# Editing an antibody Fv against a DUF2218 domain-containing protein

Target sequence: MGMISASNAVRTATGMIRRLKPGYRLELLSFKKDRSVTITRLGPGSLVVAEAGFEHHRWEVGEDEALRLLRDAIDREFPRSHQLRFSVRQDAGAE

Starting Fv, numbered sequentially along each chain: VH: EVQLQESGPSLVKPSQTLSLTCSVTGDSPGFSFFSWIRKFPGNKLEYMGYIEYSGKTHYHPSLKSRISITRDTSKNQYYLQLNSVTTEDTATYYCARAALRYWGQGTSVTVSS VL: DIVLTQSPATLSVTPGDSVSLSCRASQSIDDALHWYQQKSHESPRLLIKYANKLVSGIPSRFSGSGSGTDFTLSINSVETEDFGMYFCQQAKTLPLTFGGGTKLEIK

Modelled complex:
């Protein structure tokens, strides 16, 4: 798990989403790990965007909608963050 | 627990339109794709298409000219319409959600004169 | 379309036997392969996702392996409730496709 600038989080995550393999998840966490935004690729054109922190949401959406939801979720969950924890990992088997 | 139930006619005549409903009950946190899958005689499964949270649809290319998947979110119902059916559309039809984690019981449809 | 070829078409075994079911893809699908069980007069049940991830609630005697084009579903010590059809499904490329199935039947 690495760190990225919060001001670049959307751009960085957007570039990485296009390269996610099915079954892989991009995760952004607050420093305390108490807030998260995640994107998981299920298959071609099929993604899960999840948010847990100030709000709790889970969406199964296509790529264009996923990018919009990602931006909104980052703005909601990380309004004062300077840096975010960042990882790409194979998703767990449990839902 | 999410539960899905297909309903509709069990017999449809060739050239008519097949219309099926998927009724969804139970606690369903968040939004999901809803998919229609059919199983032909001989146990062959076909992924027919799905509807996204946004309302966008994606169809199997061989069905694209005659399939429609729609929904009514206020009733938590999802619909399949297949136009100009032939006997080759005889199958058991399933609705499913959450990356095919949850399936309905299936409804058997025969297309015959 | 990606073709999934399952073999054997039918596998006859005695309860207690350990078995392996094969699924081969016509091109690489990485690990985007799911396994389903379908018993007579029931809907399909998801067993394994992404080649080797056991779904919650599925008995640990089921396991999956493989990547790329060759995939295996293994059942360690088959139980009487395991008889039925098994399907693989790829989630790499649209249209999503299923294999032709393997029937697991009592000897």
């Amino acid at each position: 798990m690495g760190m990225i600038s919060a001001s670049n989080a959307v751009r960085t995550a957007t570039g990485m989403i296009r390269r996610l393999k099915p079954g892989y998840r991009l995760e952004l966490l607050s420093f305390k790990k108490d807030r998260s935004v995640t994107i998981t690729r299920l298959g071609p054109g099929s993604l899960v965007v999840a948010e847990a922190g100030f709000e709790h949401h889970r969406w199964e959406v296509g790529e264009d909608e996923a990018l919009r939801l990602l931006r909104d979720a980052i703005d909601r969950e990380f309004p004062r963050s300077h840096q975010l924890r960042f990882s790409v990992r194979q998703d767990a088997g449990a839902e | 627990e999410v539960q899905l139930q297909e309903s509709g006619p069990s017999l449809v005549k060739p050239s008519q339109t097949l219309s099926l409903t998927c009724s969804v009950t139970g606690d369903s946190p968040g939004f999901s794709f809803f998919s229609w899958i059919r199983k032909f005689p001989g146990n062959k499964l076909e992924y027919m298409g799905y509807i996204e949270y946004s309302g966008k649809t994606h169809y199997h290319p061989s069905l694209k000219s005659r399939i429609s998947i729609t929904r009514d979110t206020s009733k938590n119902q999802y619909y399949l319409q297949l136009n100009s059916v032939t006997t080759e559309d005889t199958a058991t039809y399933y609705c499913a959600r959450a990356a095919l984690r949850y399936w309905g019981q299936g409804t058997s449809v025969t297309v015959s004169s | 379309d990606i073709v999934l070829t399952q073999s054997p078409a039918t596998l006859s075994v005695t309860p207690g036997d350990s078995v392996s079911l094969s699924c081969r893809a016509s091109q690489s699908i990485d690990d985007a392969l799911h396994w389903y069980q379908q018993k007579s007069h029931e809907s399909p049940r998801l067993l394994i996702k992404y080649a080797n991830k056991l779904v919650s609630g599925i008995p640990s005697r089921f396991s999956g392996s493989g990547s790329g084009t060759d995939f295996t579903l293994s059942i360690n010590s088959v139980e009487t409730e395991d008889f039925g059809m098994y399907f693989c499904q790829q989630a790499k490329t649209l249209p999503l496709t299923f294999g032709g199935g393997t029937k697991l039947e009592i000897k």

All structures here are predicted, and every binding outcome is computed from them rather than measured.

## Step 1: VH Tyr30, VH Lys33 and VL Arg50

With tyrosine in place of VH Gly30, lysine in place of VH Phe33 and arginine in place of VL Tyr50, the Fv is predicted to bind worse than the starting baseline.

Gly30 only grazes the target, but Phe33 in CDR-H1 packs against target Ser46, Glu60 and Val61. Tyr50 in CDR-L2 covers target Pro22, Gly23 and Leu42 and hydrogen-bonds to the Leu42 backbone. Trading these rings for flexible, charged chains plausibly costs packing, though the variant has no reliable pose to confirm it.

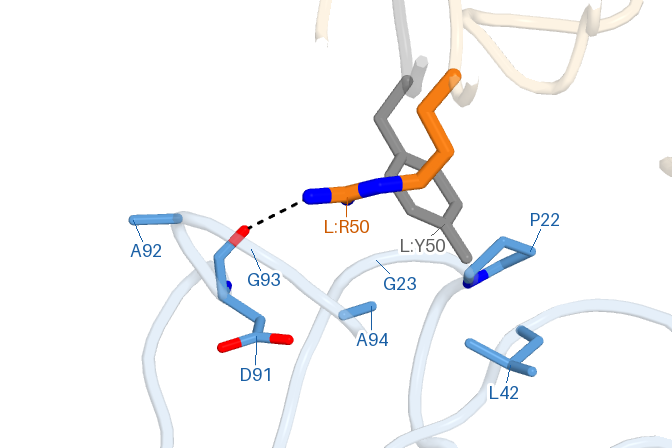
Arginine in place of VL Tyr50 near target Pro22, Gly23 and Leu42, with the old side chain gray, the new one orange and target residues blue. Only one of the repeated predictions is pictured each time, with dashes for its possible hydrogen bonds; a bond that most other predictions lack is treated as absent in the text.

## Step 2: VH Gln31 and VL Met50

Glutamine in place of VH Phe31, together with methionine in place of VL Tyr50, gives a predicted loss.

Phe31 in CDR-H1 rests on target Trp59 and makes a backbone-to-backbone hydrogen bond with Glu60. Glutamine could keep that bond, whereas methionine lacks the hydroxyl and flat face of Tyr50. The new complex is too uncertain to assign blame.

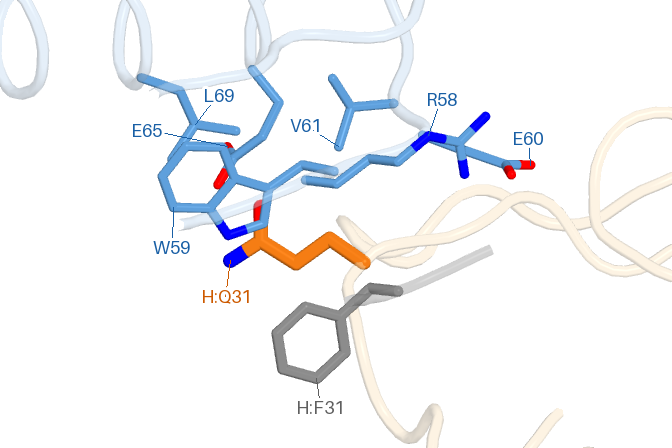
Glutamine in place of VH Phe31, beside target Trp59, Glu60 and Val61.

## Step 3: VH Ser101 and VL Trp32

This step puts serine in place of VH Arg101 and tryptophan in place of VL Ala32, and it comes out behind in the prediction.

Arg101 in CDR-H3 only brushes target Glu95, while Ala32 in CDR-L1 sits against target Pro22. An indole may not fit where a methyl does, but no dependable pose emerges and the edits are not separated.

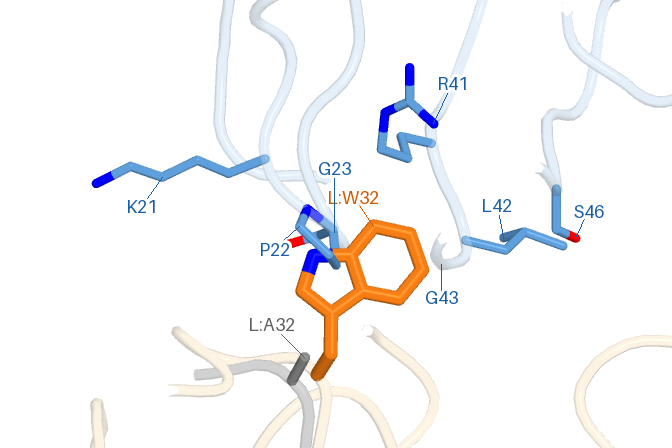
Tryptophan in place of VL Ala32, overlaid on the baseline pose near target Pro22 and Gly23.

## Step 4: VH Tyr52, VH Gln98 and VL Arg49

Tyrosine in place of VH Glu52, glutamine in place of VH Ala98 and arginine in place of VL Lys49 add up to a predicted loss.

Glu52 in CDR-H2 lies lightly against target Gly45 and Gly62, and Ala98 in CDR-H3 against Glu60 and Glu95. Framework Lys49 hydrogen-bonds to the target's Gly93 backbone and forms a salt bridge with Glu95. All the replacements are larger, so crowding is possible, but their placement is unresolved.

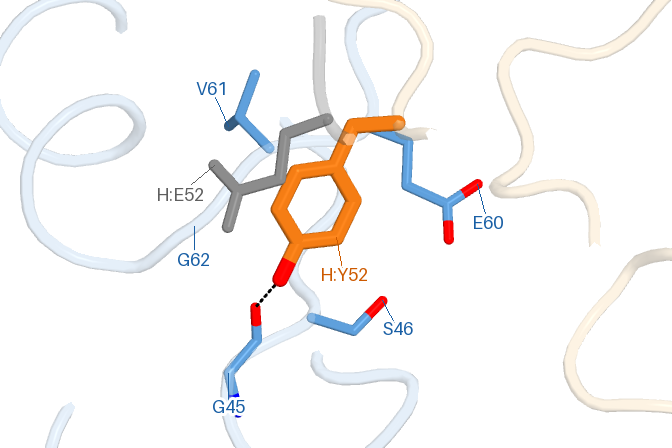
Tyrosine in place of VH Glu52, near target Gly45 and Gly62.

## Step 5: VL Tyr94

Tyrosine in place of VL Leu94 is predicted to bind worse.

Leu94 in CDR-L3 packs on Pro44 in a target loop, and with tyrosine the complex is no longer modelled confidently. Since this edit is made alone, it suggests that leucine's branched, nonpolar shape suits the spot better than a longer, rigid ring.

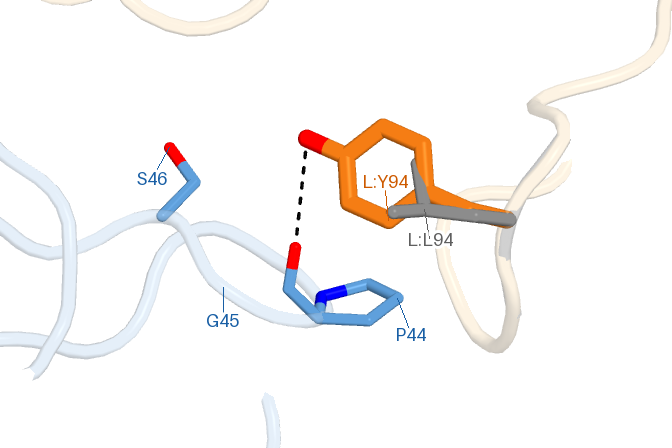
Tyrosine in place of VL Leu94, beside target Pro44.

## Step 6: VH Thr101 and VL Arg94

The prediction puts threonine in place of VH Arg101, paired with arginine in place of VL Leu94, behind the baseline.

Arg101 has only its faint contact with target Glu95 to lose. Arginine at VL 94 would bring a charge to the nonpolar ring of target Pro44, which seems the likelier problem, although there is no trustworthy pose to check.

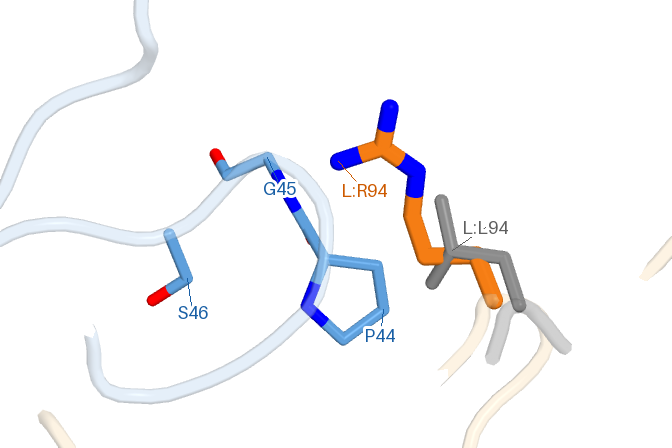
Arginine in place of VL Leu94, superimposed on the baseline pose beside target Pro44.

## Step 7: VH Thr54

Threonine in place of VH Ser54 brings a large predicted gain and becomes the baseline.

Serine at this CDR-H2 position hardly reaches Glu65 on a target helix, whereas threonine packs against it. The edit keeps the hydroxyl and adds a methyl, which probably fills a small gap. Its branching may also steady the loop.

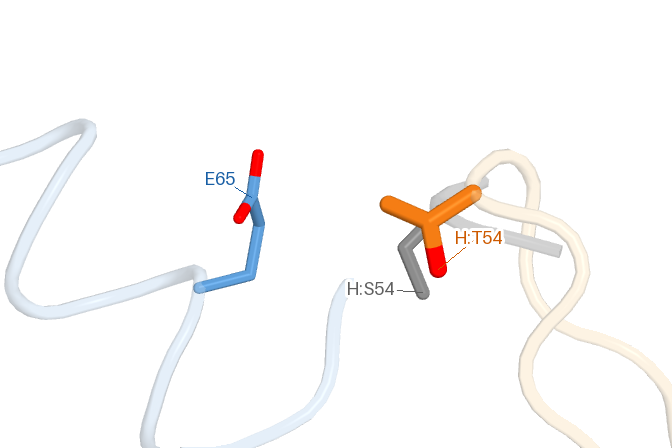
Threonine in place of VH Ser54, next to target Glu65.

## Step 8: VL Pro50

With proline in place of VL Tyr50, the design falls far behind in the prediction.

In this baseline the tyrosine lies over target Pro22 and Gly23 and still hydrogen-bonds to the Leu42 backbone. Proline offers neither the reach nor the hydroxyl, and it may distort CDR-L2. The Fv loses any well-defined placement on the target.

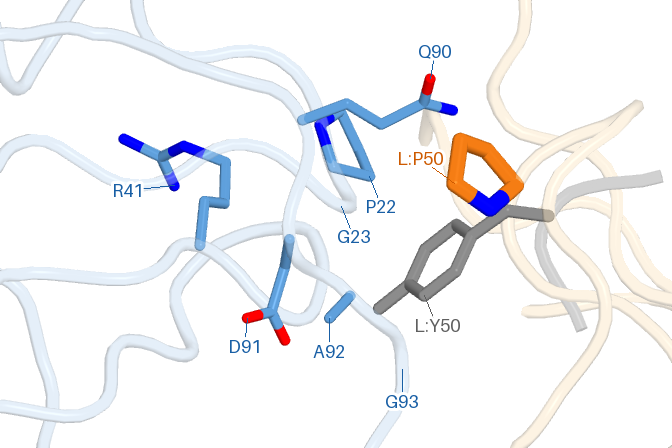
Proline in place of VL Tyr50, near target Pro22 and Gly23.

## Step 9: VH Trp53 and VL Gly94

A large predicted loss follows from tryptophan in place of VH Tyr53 and glycine in place of VL Leu94.

Here Tyr53 in CDR-H2 packs on target Trp59 and Val61 and hydrogen-bonds to Glu65. Tryptophan may be too bulky for that space, and glycine leaves no side chain to cover target Pro44. With the pose uncertain, either edit could be responsible.

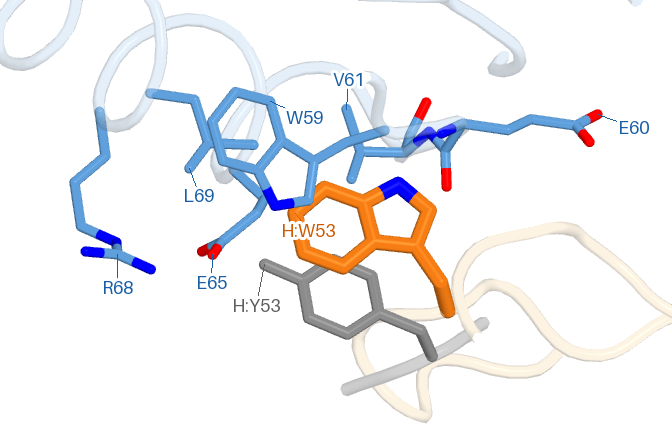
Tryptophan in place of VH Tyr53, laid onto the baseline pose near target Trp59, Val61 and Glu65.

## Step 10: VH His102, VL Met49 and VL Leu50

Given histidine in place of VH Tyr102, methionine in place of VL Lys49 and leucine in place of VL Tyr50, the Fv is predicted to bind far worse.

Tyr102 in CDR-H3 has no consistent target contact, and Lys49 now only skims target Ala92 and Gly93. That leaves Tyr50 as the main suspect, since leucine cannot replace its hydrogen bond to target Leu42. The variant's own contacts cannot be read reliably.

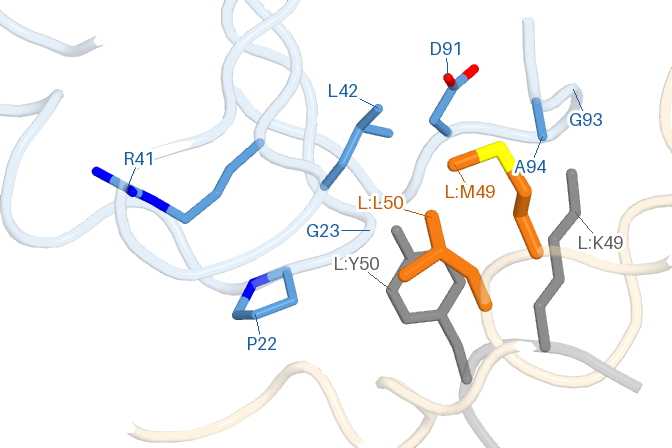
Leucine in place of VL Tyr50 and methionine in place of VL Lys49, near target Pro22, Leu42 and Gly93.

## Step 11: VH Lys31, VH Ile33 and VL Ile92

Lysine in place of VH Phe31, isoleucine in place of VH Phe33 and isoleucine in place of VL Lys92 come out ahead in the prediction, and all carry forward.

Lys31 keeps the packing on target Trp59 and the backbone bond to Glu60, loses one to Arg58, and adds Val61 packing and a salt bridge with Glu65. Its long hydrocarbon stem and charged tip seem suited to a nonpolar strand surface beside an acidic helix. Ile33 retains the phenylalanine's contacts, so a ring is not required there. In CDR-L3, Lys92 only grazed target Pro44, while Ile92 packs on Pro22.

Elsewhere, VH Ser32 and the VH Ala98 backbone gain hydrogen bonds to target Glu60, and VH Lys56 pairs with Asp64. VH Glu52 loses a hydrogen bond to target Gly62, and VH Tyr53 leaves Trp59. No single edit can be credited.

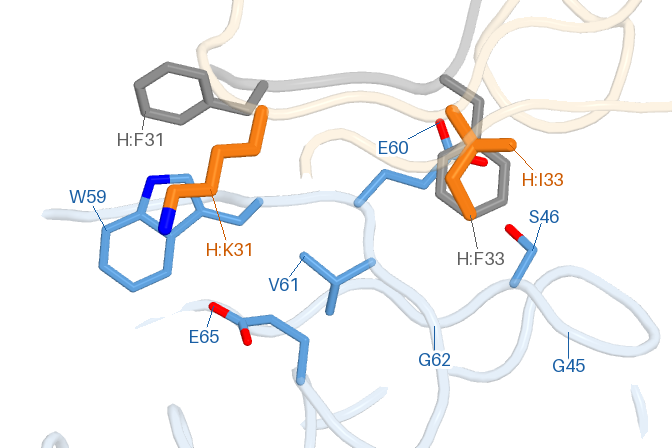
Isoleucine in place of VH Phe33 and lysine in place of VH Phe31, with target Ser46, Trp59, Glu60, Val61 and Glu65.

## Step 12: VL Ala93

Alanine in place of VL Thr93 leaves predicted binding about level, and the baseline keeps threonine.

Both residues make only glancing contact with target Pro44. Unlike its CDR-L3 neighbour Leu94, this side chain appears to contribute little.

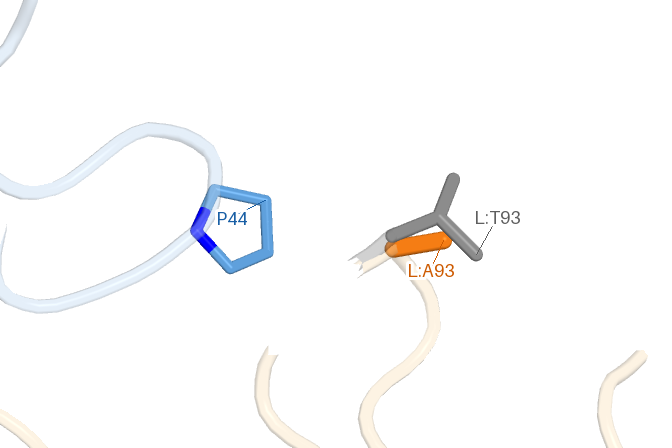
Alanine in place of VL Thr93, near target Pro44.

## Step 13: VL Tyr96

Tyrosine in place of VL Leu96 produces a large predicted loss.

Leu96 in CDR-L3 joins Leu94 in packing on target Pro44, and the tyrosine variant finds no convincing pose. As at position 94, the inference is that a larger ring with a polar tip disrupts a close aliphatic fit.

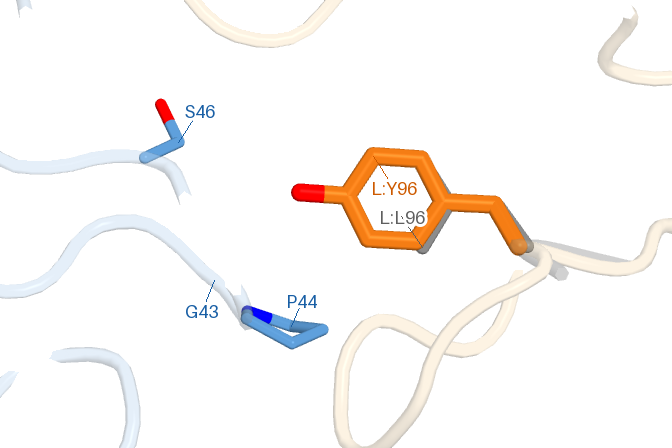
Tyrosine in place of VL Leu96, beside target Gly43, Pro44 and Ser46.

## Step 14: VH Glu30 and VH Phe101

With glutamate in place of VH Gly30 and phenylalanine in place of VH Arg101, the Fv is predicted to bind better, so it becomes the baseline.

Gly30 in CDR-H1 has no steady contact, but Glu30 packs on target Trp59 and hydrogen-bonds to it. Glutamate can both lie against an indole and accept a hydrogen bond. Phe101 trades a faint contact with target Glu95 for a faint one with Leu42, and VH Lys31 now also packs on target Leu69. The contacts point toward Glu30, though the edits are not tested apart.

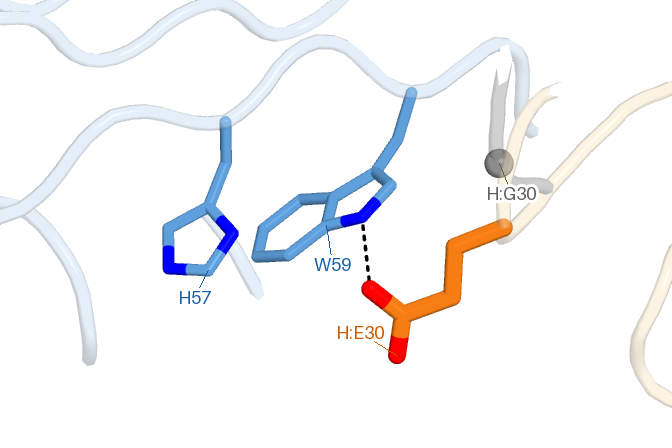
Glutamate in place of VH Gly30, near target His57 and Trp59.

## Step 15: VH Leu50

Leucine in place of VH Tyr50 makes no clear predicted difference and is not kept.

This CDR-H2 tyrosine only brushes target Pro44 and Gly45, and leucine makes no lasting contact. VH Ser32 gains a backbone hydrogen bond with target Glu60, while VH Lys56 loses its salt bridge with Asp64. The position appears peripheral.

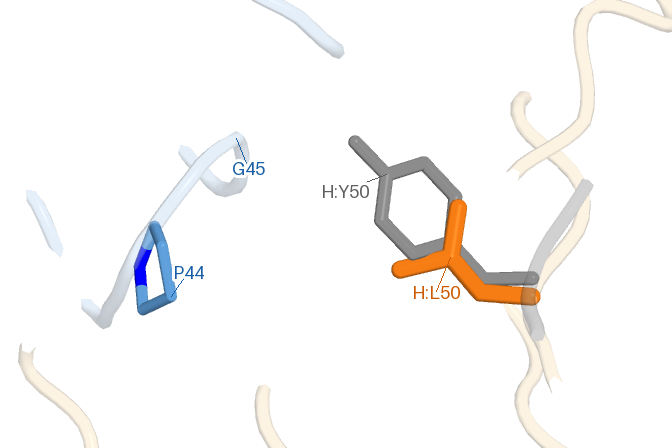
Leucine in place of VH Tyr50, near target Pro44 and Gly45.

## Step 16: VL Ile53

Isoleucine in place of VL Lys53 roughly ties with the baseline in the prediction, so lysine stays.

Either side chain at this CDR-L2 position packs on target Gln90 and Ala92, suggesting that the charge is dispensable. VH Thr54 also loses its packing on target Glu65 without evident cost, so that contact may not fully explain step 7.

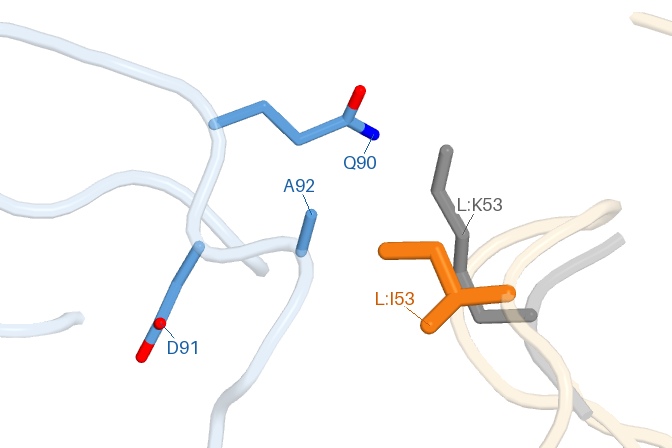
Isoleucine in place of VL Lys53, beside target Gln90 and Ala92.

## Step 17: VH Ser53 and VL Ile53

Serine in place of VH Tyr53, combined with isoleucine in place of VL Lys53, is predicted to bind about as well as the baseline, which stands.

By now Tyr53 has no stable target contact, which probably explains why serine, just grazing Val61, is tolerated. Ile53 holds target Gln90 but not Ala92. VH Lys31 regains a salt bridge with target Glu65 that the baseline lacks, but nears the like-charged Arg68, and VH Lys56 loses Asp64.

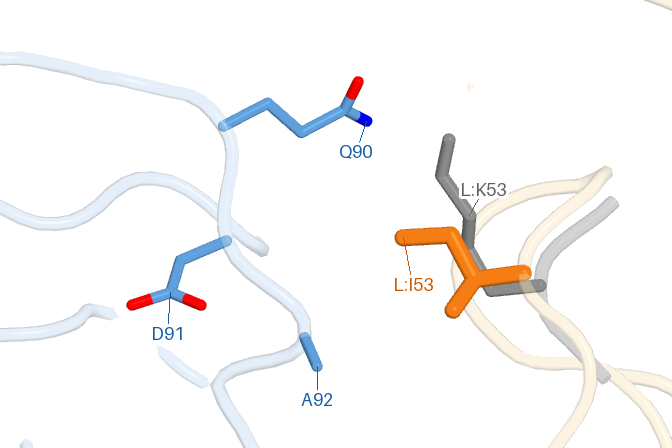
Isoleucine in place of VL Lys53, with target Gln90, Asp91 and Ala92.

## Step 18: VH Asn31, VH Lys52 and VL Val49

Asparagine in place of VH Lys31, lysine in place of VH Glu52 and valine in place of VL Lys49 come out far behind in the prediction.

Asparagine is probably too short and polar to copy Lys31's packing across target Trp59, Val61 and Leu69. Valine cannot supply Lys49's hydrogen bond to the target's Ala92 backbone, and position 52 reverses charge beside target Gly62. No credible pose remains to distinguish these explanations.

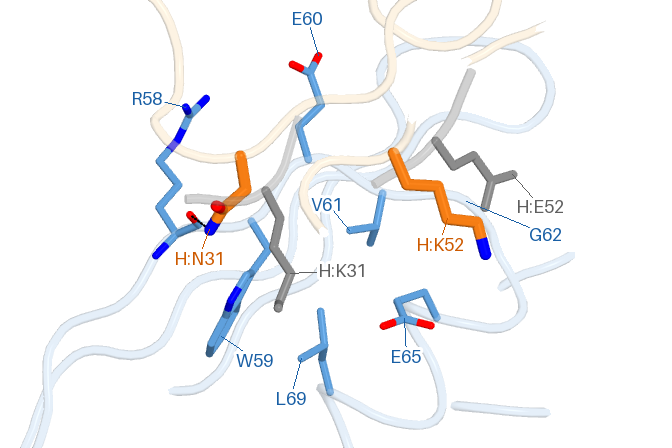
Asparagine in place of VH Lys31 and lysine in place of VH Glu52, near target Trp59, Val61, Gly62 and Leu69.

## The final design

The best design is the step 14 baseline, carrying VH Glu30, Lys31, Ile33, Thr54 and Phe101 and VL Ile92. Its interface is confidently modelled, and it is predicted to bind far better than the start.

Final sequence: VH: EVQLQESGPSLVKPSQTLSLTCSVTGDSPEKSIFSWIRKFPGNKLEYMGYIEYTGKTHYHPSLKSRISITRDTSKNQYYLQLNSVTTEDTATYYCARAALFYWGQGTSVTVSS VL: DIVLTQSPATLSVTPGDSVSLSCRASQSIDDALHWYQQKSHESPRLLIKYANKLVSGIPSRFSGSGSGTDFTLSINSVETEDFGMYFCQQAITLPLTFGGGTKLEIK

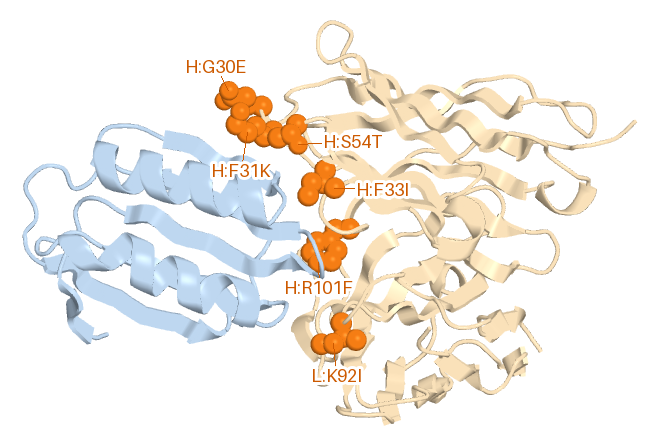
The final complex, with the target pale blue, the Fv pale orange and side chains that differ from the start as orange spheres.

## What this target wants

Along the target's Trp59–Val61 strand, the predictions favor a CDR-H1 that combines packing with hydrogen bonds: glutamate at VH 30, a long side chain such as lysine at 31, and a hydrophobic one at 33. Target Glu60 is a polar anchor for VH Ser32 and the backbones of Lys31, Ile33, Ala98 and Ala99. Beside the helix, threonine at VH 54 is the clearest single predicted gain. Salt bridges from VH Lys56 to target Asp64 and VH Arg97 to Glu95 complete this side, though the former looks expendable.

On VL, the predictions favor leucines at 94 and 96 around target Pro44, and tyrosine at 50 to cover Pro22 and bond to the Leu42 backbone. Small Ala32 and nonpolar Ile92 also pack on Pro22. VL 53, VL 93 and VH 50 tolerate the replacements tried, as does VH 53 once it is out of contact.

The predictions argue most directly against tyrosine at VL 94 or 96 and proline at VL 50. Other replacements of VL Tyr50, Leu94 or Lys49, polar amides at VH 31, lysine at VH 33 and bulk at VL 32 also accompany predicted losses, but only in combination with other edits.